User: How can a small binder cover exposed hydrophobic side chains while accommodating the charged groups around them? That is the problem at this site on a Nocardia resolvase/invertase-type recombinase catalytic domain-containing protein.

The target sequence is: MAEIALGYIRLDQSGSDHAGEERAIRALAERRGYREPEVLVVDRDALMPTLLLVQTIRRVGASVVIAPTREHIWTARRGLTEEVTVIVVAPEQVWERGHRWAPFGSSESGVGS

The starting minibinder, 72 residues long, is: MSEREKREARRANERVFRVLLPFLAAEIKKHPPSLVPKAVRLLLAFFRKFIPDATEEEEAELARSFRERVAA

Predicted starting complex, target first:
């Protein structure tokens, strides 16, 4: 079945051009064959942006989240990739659902598998 | 929805909150401590939306765990 993508922009992480960020998200979605995504824009005074994002993911049934840069999703990346694939536009990077992140402040040499 | 499907959905929603709780606490730490009560109310409102049959004990435990993480 076709995947549903959700655009995500945090205004506290945007510069002066979130309209340009939205256009870039939609262009990426088109290139990858997603339907025209809803774009969630979160005001900079929101207390828990990640909770709003998760609620919206569940409401629209998204399997992919597209954000302008890593800064928009970085603090939440571990929780997000439990639920969805995460794509950032600039520079373009993809972390698939289920991605295994390195533990905070630890060496990878201690990870068994 | 069958009883099995209801239990599975409930467990999935509980896992979402458990996984996200440290990150939500970190987001709130960037704000004045006076906003923590509002953050707790928002958290519980979303919790009830995902888990409509949540008990008062489950809500209290979530709120307590969240406050502990914010204080850490």
């Amino acid at each position: 079945m076709a995947e549903i993508a959700l655009g995500y922009i945090r205004l506290d992480q945007s510069g002066s051009d979130h309209a340009g960020e939205e256009r870039a998200i939609r262009a990426l979605a088109e290139r990858r064959g997603y339907r025209e995504p809803e774009v969630l824009v979160v005001d900079r005074d929101a207390l828990m942006p990640t909770l709003l994002l998760v609620q919206t993911i569940r409401r629209v049934g998204a399997s992919v989240v597209i954000a302008p840069t890593r800064e928009h999703i970085w603090t939440a990346r571990r929780g997000l990739t439990e639920e969805v694939t995460v794509i950032v536009v600039a520079p373009e990077q993809v972390w698939e659902r289920g991605h295994r992140w390195a533990p905070f402040g630890s060496s990878e040499s201690g990870v068994g598998s | 929805m069958s009883e099995r499907e209801k239990r599975e959905a409930r467990r999935a929603n509980e896992r979402v909150f458990r996984v996200l709780l440290p990150f939500l606490a970190a987001e709130i730490k960037k704000h004045p401590p006076s906003l923590v009560p509002k953050a707790v109310r928002l958290l519980l409102a979303f919790f009830r939306k995902f888990i409509p049959d949540a008990t008062e004990e489950e809500e209290a435990e979530l709120a307590r765990s969240f406050r502990e993480r914010v204080a850490a």

Model: Every structure and binding outcome here is computed rather than measured. The target presents L47 and M48 on a loop, helical L51 and V54, and charged residues including R58, R78 and E82. The binder meets them mainly with its first two helices. Each variant is made from the baseline, the best design so far, and compared with it. Swap positions always refer to the binder.

User: How would you classify H to S at position 31 together with L to K at position 43?

Model: Strongly affinity-reducing, by prediction, so both swaps are dropped. In the baseline, the binder's loop residue H31 rests on target L47, while L43 in its second helix grazes target M48 and L51. The variant cannot be placed reliably. A charge near that hydrophobic patch may be costly, but neither swap is tested alone.

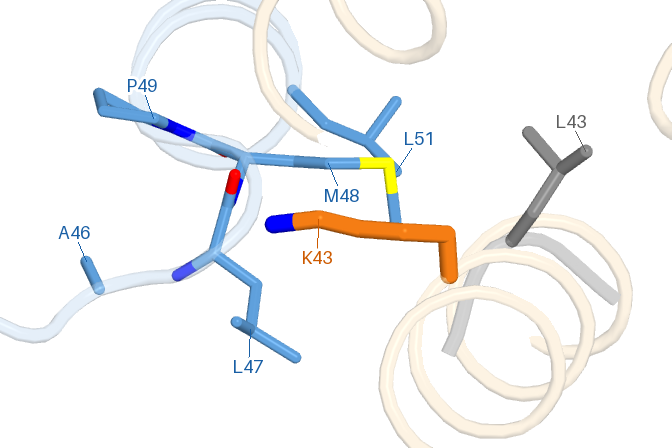
L to K at position 43, overlaid on the earlier design's pose, with the old side chain gray, the new one orange and target A46, L47, M48, P49 and L51 blue. These views use one predicted model apiece and draw its polar contacts as dashes; a bond that most other predictions lack is treated as absent in the text.

User: What is the expected outcome of V to I at position 19?

Model: Likely improved binding, and this becomes the baseline. On the binder's first helix, V19 only brushes target G79 and E82, whereas I19 packs against R78 and E82. The extra carbon probably reaches the nonpolar stems of those charged side chains. The gain comes despite binder F66 losing contact with target M48.

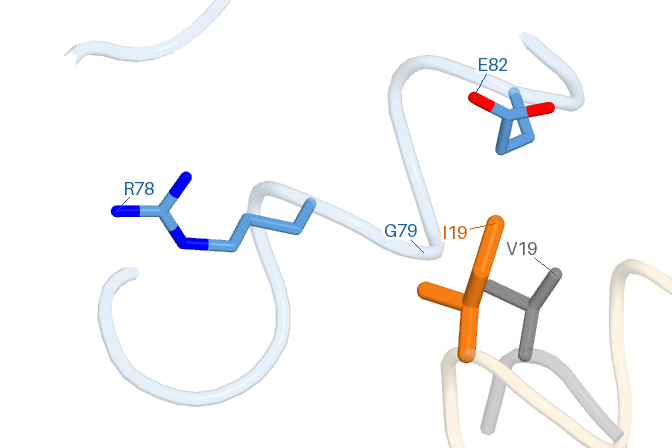
V to I at position 19, beside target R78, G79 and E82.

User: Will I to H at position 19 let the binder engage more strongly?

Model: No, less strongly in the prediction, so I19 stays. Histidine keeps contact with target E82 but loses R78, although binder F66 regains target M48. A flat, polar ring may fit the arginine's stem less well than a branched side chain does.

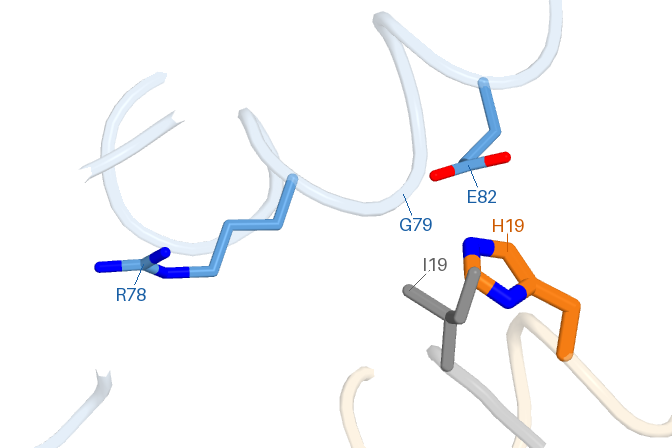
I to H at position 19, with target R78, G79 and E82.

User: How does F to I at position 23 classify?

Model: Affinity-enhancing by a large predicted margin, and I23 is carried forward. In the baseline, this first-helix phenylalanine lies against target T75 and R78. Isoleucine instead meets T50 and A76, suggesting that a compact side chain nestles better between those small residues. Elsewhere, binder A39 gains target M48, while binder L20 and I28 lose target G79 and M48, respectively.

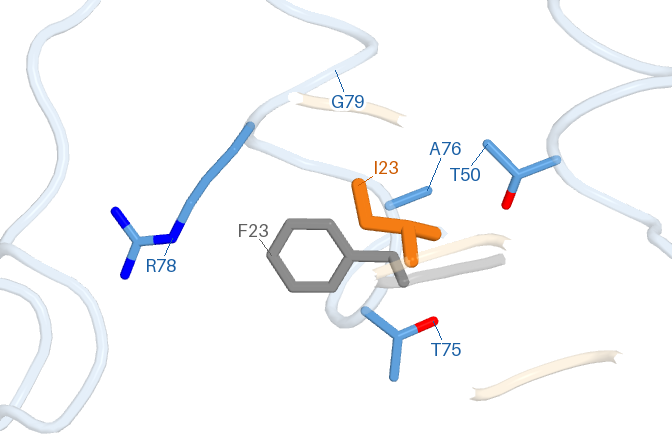
F to I at position 23, among target T50, T75, A76, R78 and G79.

User: What should I expect from N to W at position 13 plus I to W at position 28?

Model: Binding is predicted to be severely impaired, and the baseline stands. On the binder's first helix, N13 hydrogen-bonds to target R58 and I28 touches target L47. With both tryptophans, no dependable bound arrangement emerges. Losing the hydrogen bond or crowding the target loop could each contribute.

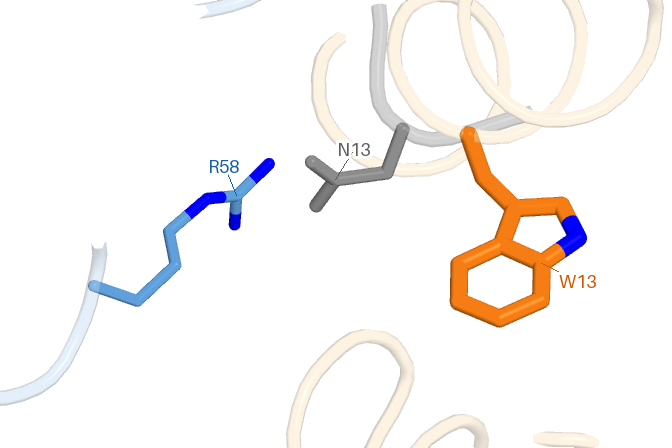
N to W at position 13, overlaid on the earlier design's pose near target R58.

User: Will L to F at position 35 strengthen engagement?

Model: No, predicted binding is about as strong, so L35 remains. Either side chain reaches target L47 from the binder's second helix, and the larger ring finds no additional partner.

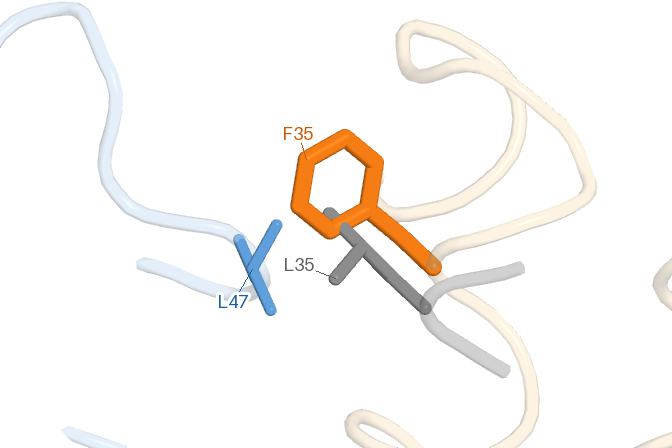
L to F at position 35, next to target L47.

User: How would you classify V to L at position 16 combined with F to A at position 50?

Model: Affinity-enhancing, as modelled, and both swaps enter the baseline. On the binder's first helix, V16 only skims target R58, E82 and E83, while L16 settles against E83. On its second helix, A50 gives up most of the contact F50 has with target R58. Binder F46 picks up that arginine, and binder L20 loses target V54. Longer reach at 16 or freed space at 50 might help, but their effects cannot be separated.

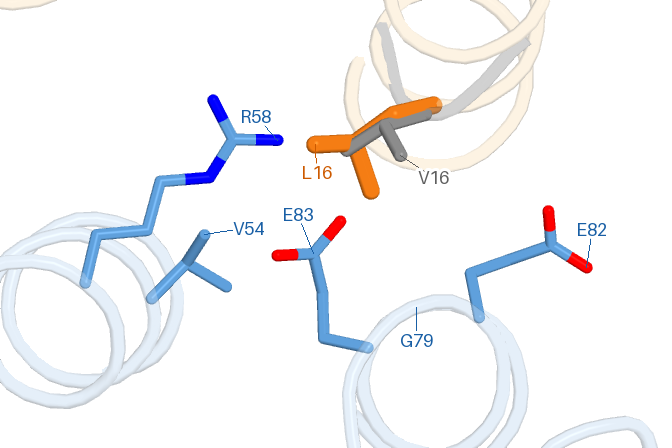
V to L at position 16, with target V54, R58, G79, E82 and E83.

User: What is expected of R to K at position 15 with I to T at position 19?

Model: Likely comparable binding, and neither is kept. On the first helix, lysine preserves arginine's packing and salt bridge with target E82. Threonine, branched like isoleucine, still contacts target R78 and E82 and adds a hydrogen bond to E82, as does the backbone of binder L16. Those bonds may only repay the cost of displacing water.

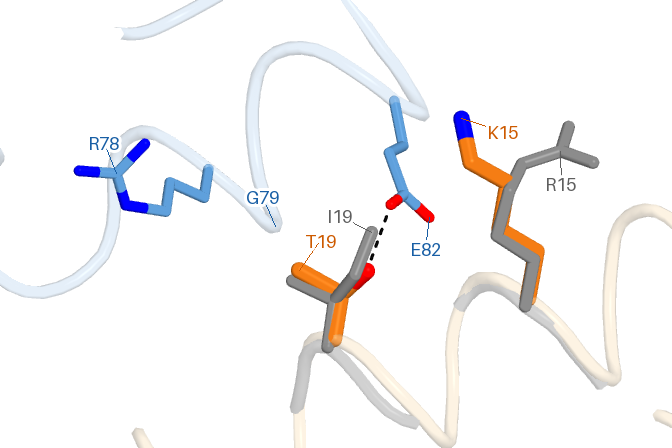
R to K at position 15 and I to T at position 19, beside target R78, G79 and E82.

User: Will L to K at position 16 plus I to V at position 28 tighten binding?

Model: No, the predicted strength is about the same, and the baseline holds. Lysine retains leucine's contact with target E83 and adds E82, but also approaches the positive R58 and R97, so attraction and repulsion may offset each other. Valine keeps target L47 and adds M48, while binder A39 gains target L47.

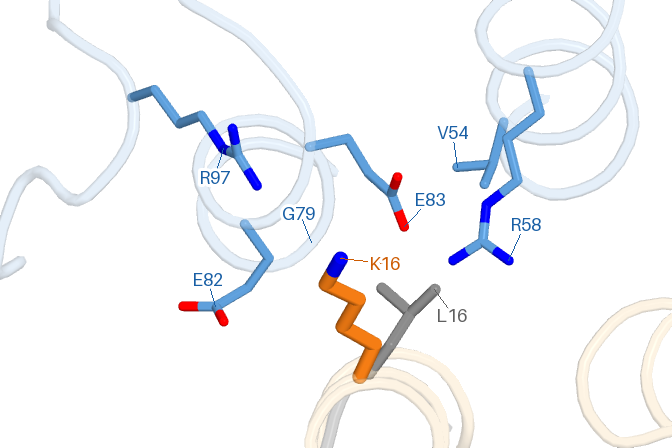
L to K at position 16, among target V54, R58, G79, E82, E83 and R97.

User: On the present baseline, how does L to F at position 35 classify?

Model: Neutral again in the prediction, so leucine stays. Both residues contact only target L47, and the swaps at binder positions 16 and 50 apparently create no new use for the ring.

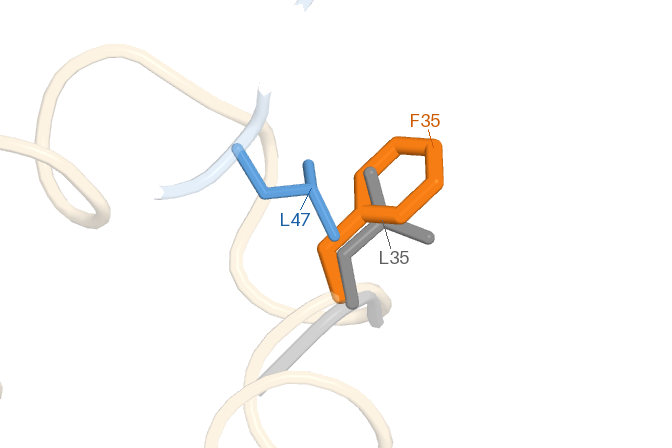
L to F at position 35, shown with target L47.

User: What is the outlook for L to V at position 35?

Model: Comparable binding is expected, with no change of baseline. The shorter valine still reaches target L47, and binder I28 gains target M48. Position 35 seems to accept hydrophobic side chains of quite different sizes.

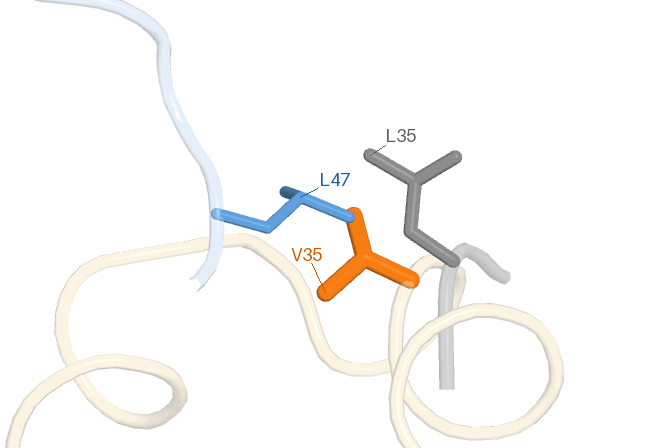
L to V at position 35, beside target L47.

User: Will L to F at position 43 give a stronger hold?

Model: No, about the same by prediction, and L43 is retained. From the binder's second helix, leucine grazes target L51, and phenylalanine only skims M48 and L51. Binder A39 gains target L47, but position 43 appears too peripheral for the added bulk to pay.

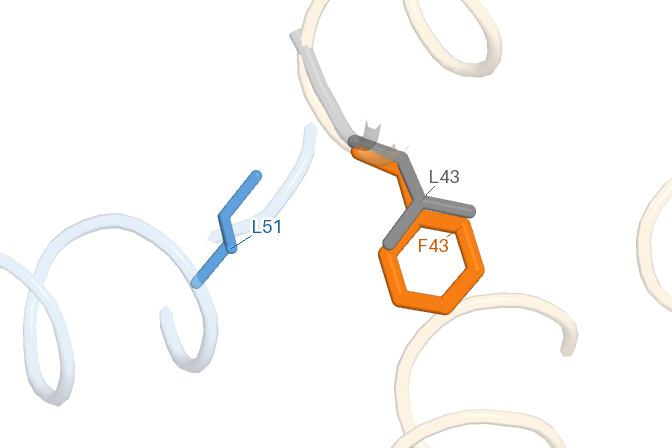
L to F at position 43, near target L51.

User: Is H to N at position 31 affinity-enhancing, affinity-reducing or neutral?

Model: Neutral, as computed, so H31 stays. In the baseline, this binder loop residue touches target D45 and L47 and hydrogen-bonds to the backbone of A46. Asparagine keeps only the L47 contact. A new salt bridge between binder K30 and target D12 may compensate.

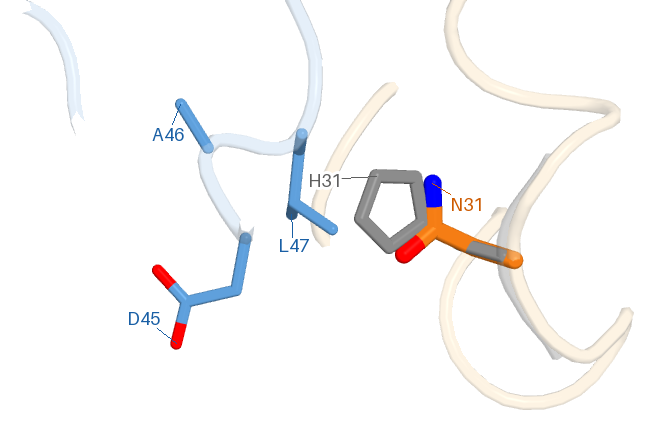
H to N at position 31, with target D45, A46 and L47.

User: What do you expect from A to V at position 9 with I to V at position 28?

Model: Likely comparable binding, and neither swap is adopted. Position 9, on the first helix, makes no lasting target contact with either residue. Binder V28 again adds target M48 to its L47 contact, and binder A39 gains target L47, without a clear net benefit.

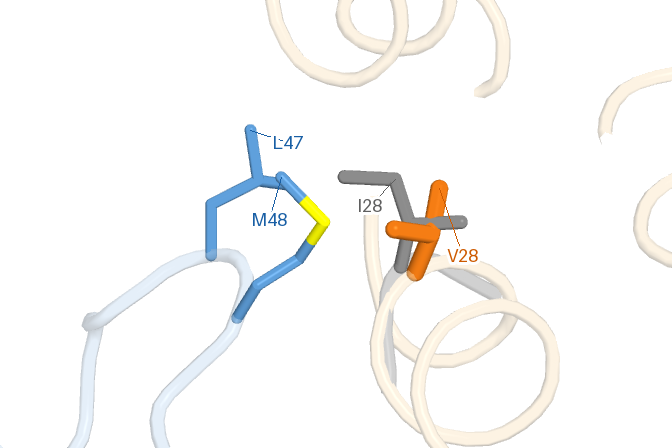
I to V at position 28, beside target L47 and M48.

User: Will F to V at position 46 let the binder engage more strongly?

Model: No, about as strongly in the model, so F46 remains. Its ring extends from the binder's second helix across target L51, V54, Q55 and R58, while valine reaches only L51 and Q55. Other contacts may make up the difference, as binder L20 regains target V54 and binder F66 regains target M48.

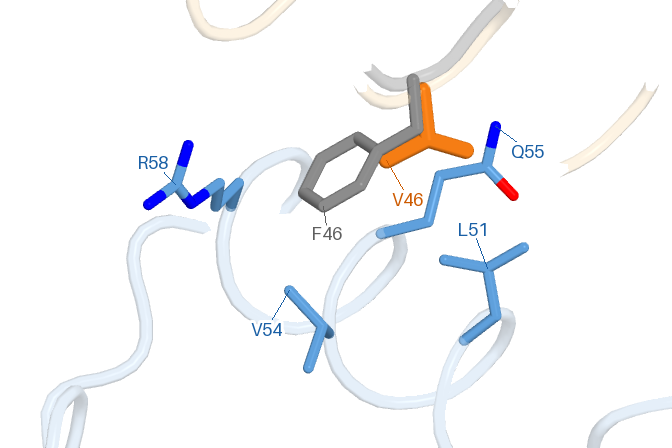
F to V at position 46, facing target L51, V54, Q55 and R58.

User: How would you classify L to Y at position 16?

Model: Neutral for predicted affinity, leaving L16 in place. Tyrosine spreads beyond target E83 to V54, G79 and E82, and hydrogen-bonds to the G79 backbone. However, binder R15 loses its salt bridge with target E82, which may cancel the gain.

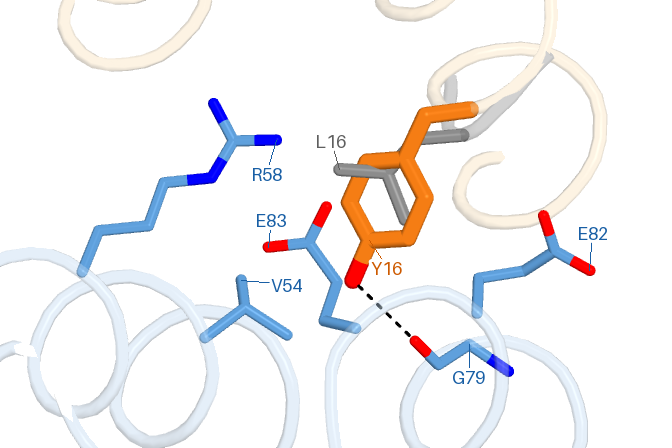
L to Y at position 16, among target V54, R58, G79, E82 and E83.

User: What is the expected outcome of E to K at position 27?

Model: Likely far weaker binding, so E27 is kept. This first-helix glutamate lies against target M48, P49 and T50, hydrogen-bonding to both the backbone and side chain of T50. The lysine variant has no trustworthy placement. Lysine reverses the charge and its side chain cannot accept hydrogen bonds, so the swap probably removes an anchor.

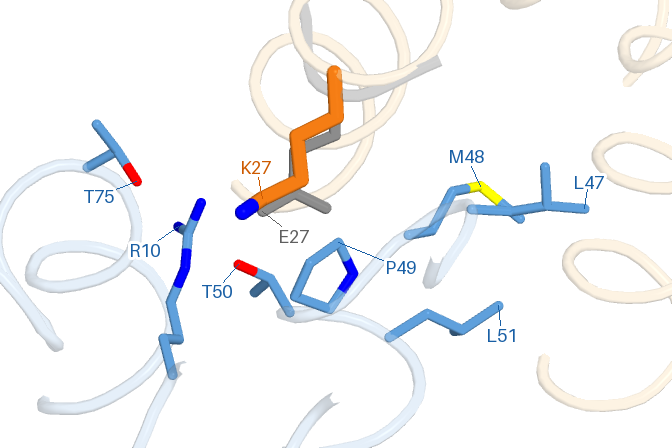
E to K at position 27, overlaid on the earlier design's pose with target R10, L47, M48, P49, T50, L51 and T75.

User: Will F to D at position 46 strengthen binding?

Model: No, it is predicted to bind about as strongly, and the baseline is unchanged. Aspartate gives up the ring's contacts with target V54 and R58, keeps L51 and Q55, and adds a hydrogen bond to Q55. That polar interaction may stand in for the lost packing.

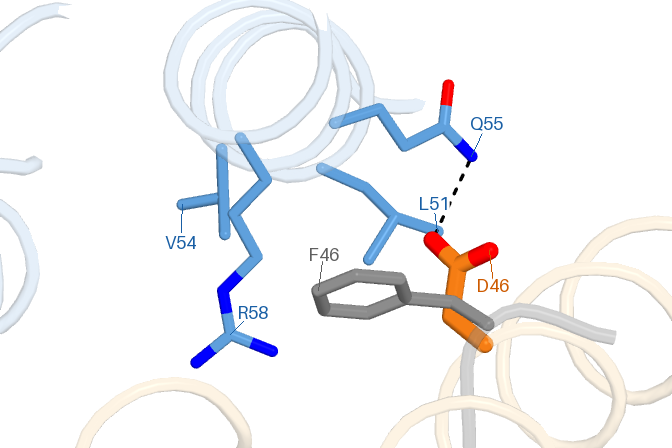
F to D at position 46, with target L51, V54, Q55 and R58.

User: Which design ranks best overall?

Model: The one combining V to L at position 16, V to I at position 19, F to I at position 23 and F to A at position 50. Its predicted binding is far better than the start's, and its interface is modelled with confidence.

Its sequence is: MSEREKREARRANERLFRILLPILAAEIKKHPPSLVPKAVRLLLAFFRKAIPDATEEEEAELARSFRERVAA

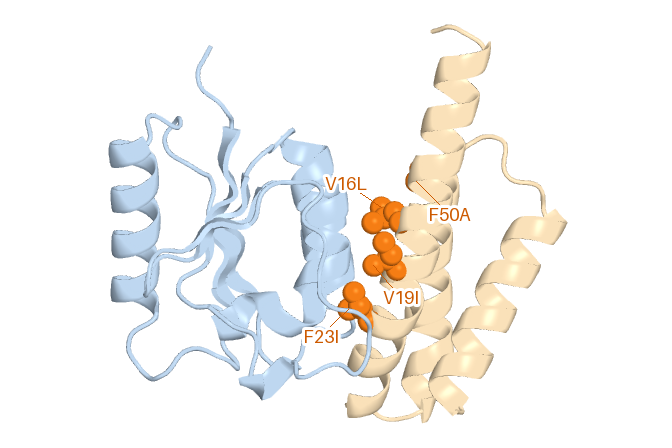
The whole final complex, with the target pale blue, the binder pale orange and side chains that differ from the start as orange spheres.

User: What does this target want from a binder?

Model: The predictions favor a hydrogen-bond acceptor, binder E27, at target T50, with compact I23 against target T50 and A76. Position 19 seems to suit a branched side chain reaching target R78 and E82, beside a positive residue at 15 that pairs with E82. Binder L16 and A50 are favored as a pair.

Binder L24, I28, L35, A39 and L42 cover the target's L47 and M48 with hydrocarbon, though extra bulk at 35 adds nothing. Binder positions 31 and 46 tolerate smaller, polar residues, and additional contacts alone do not ensure better predicted binding.

The predictions argue against lysine at 27, histidine at 19 and phenylalanine at 23. They also disfavor serine at 31 combined with lysine at 43, and tryptophans at both 13 and 28.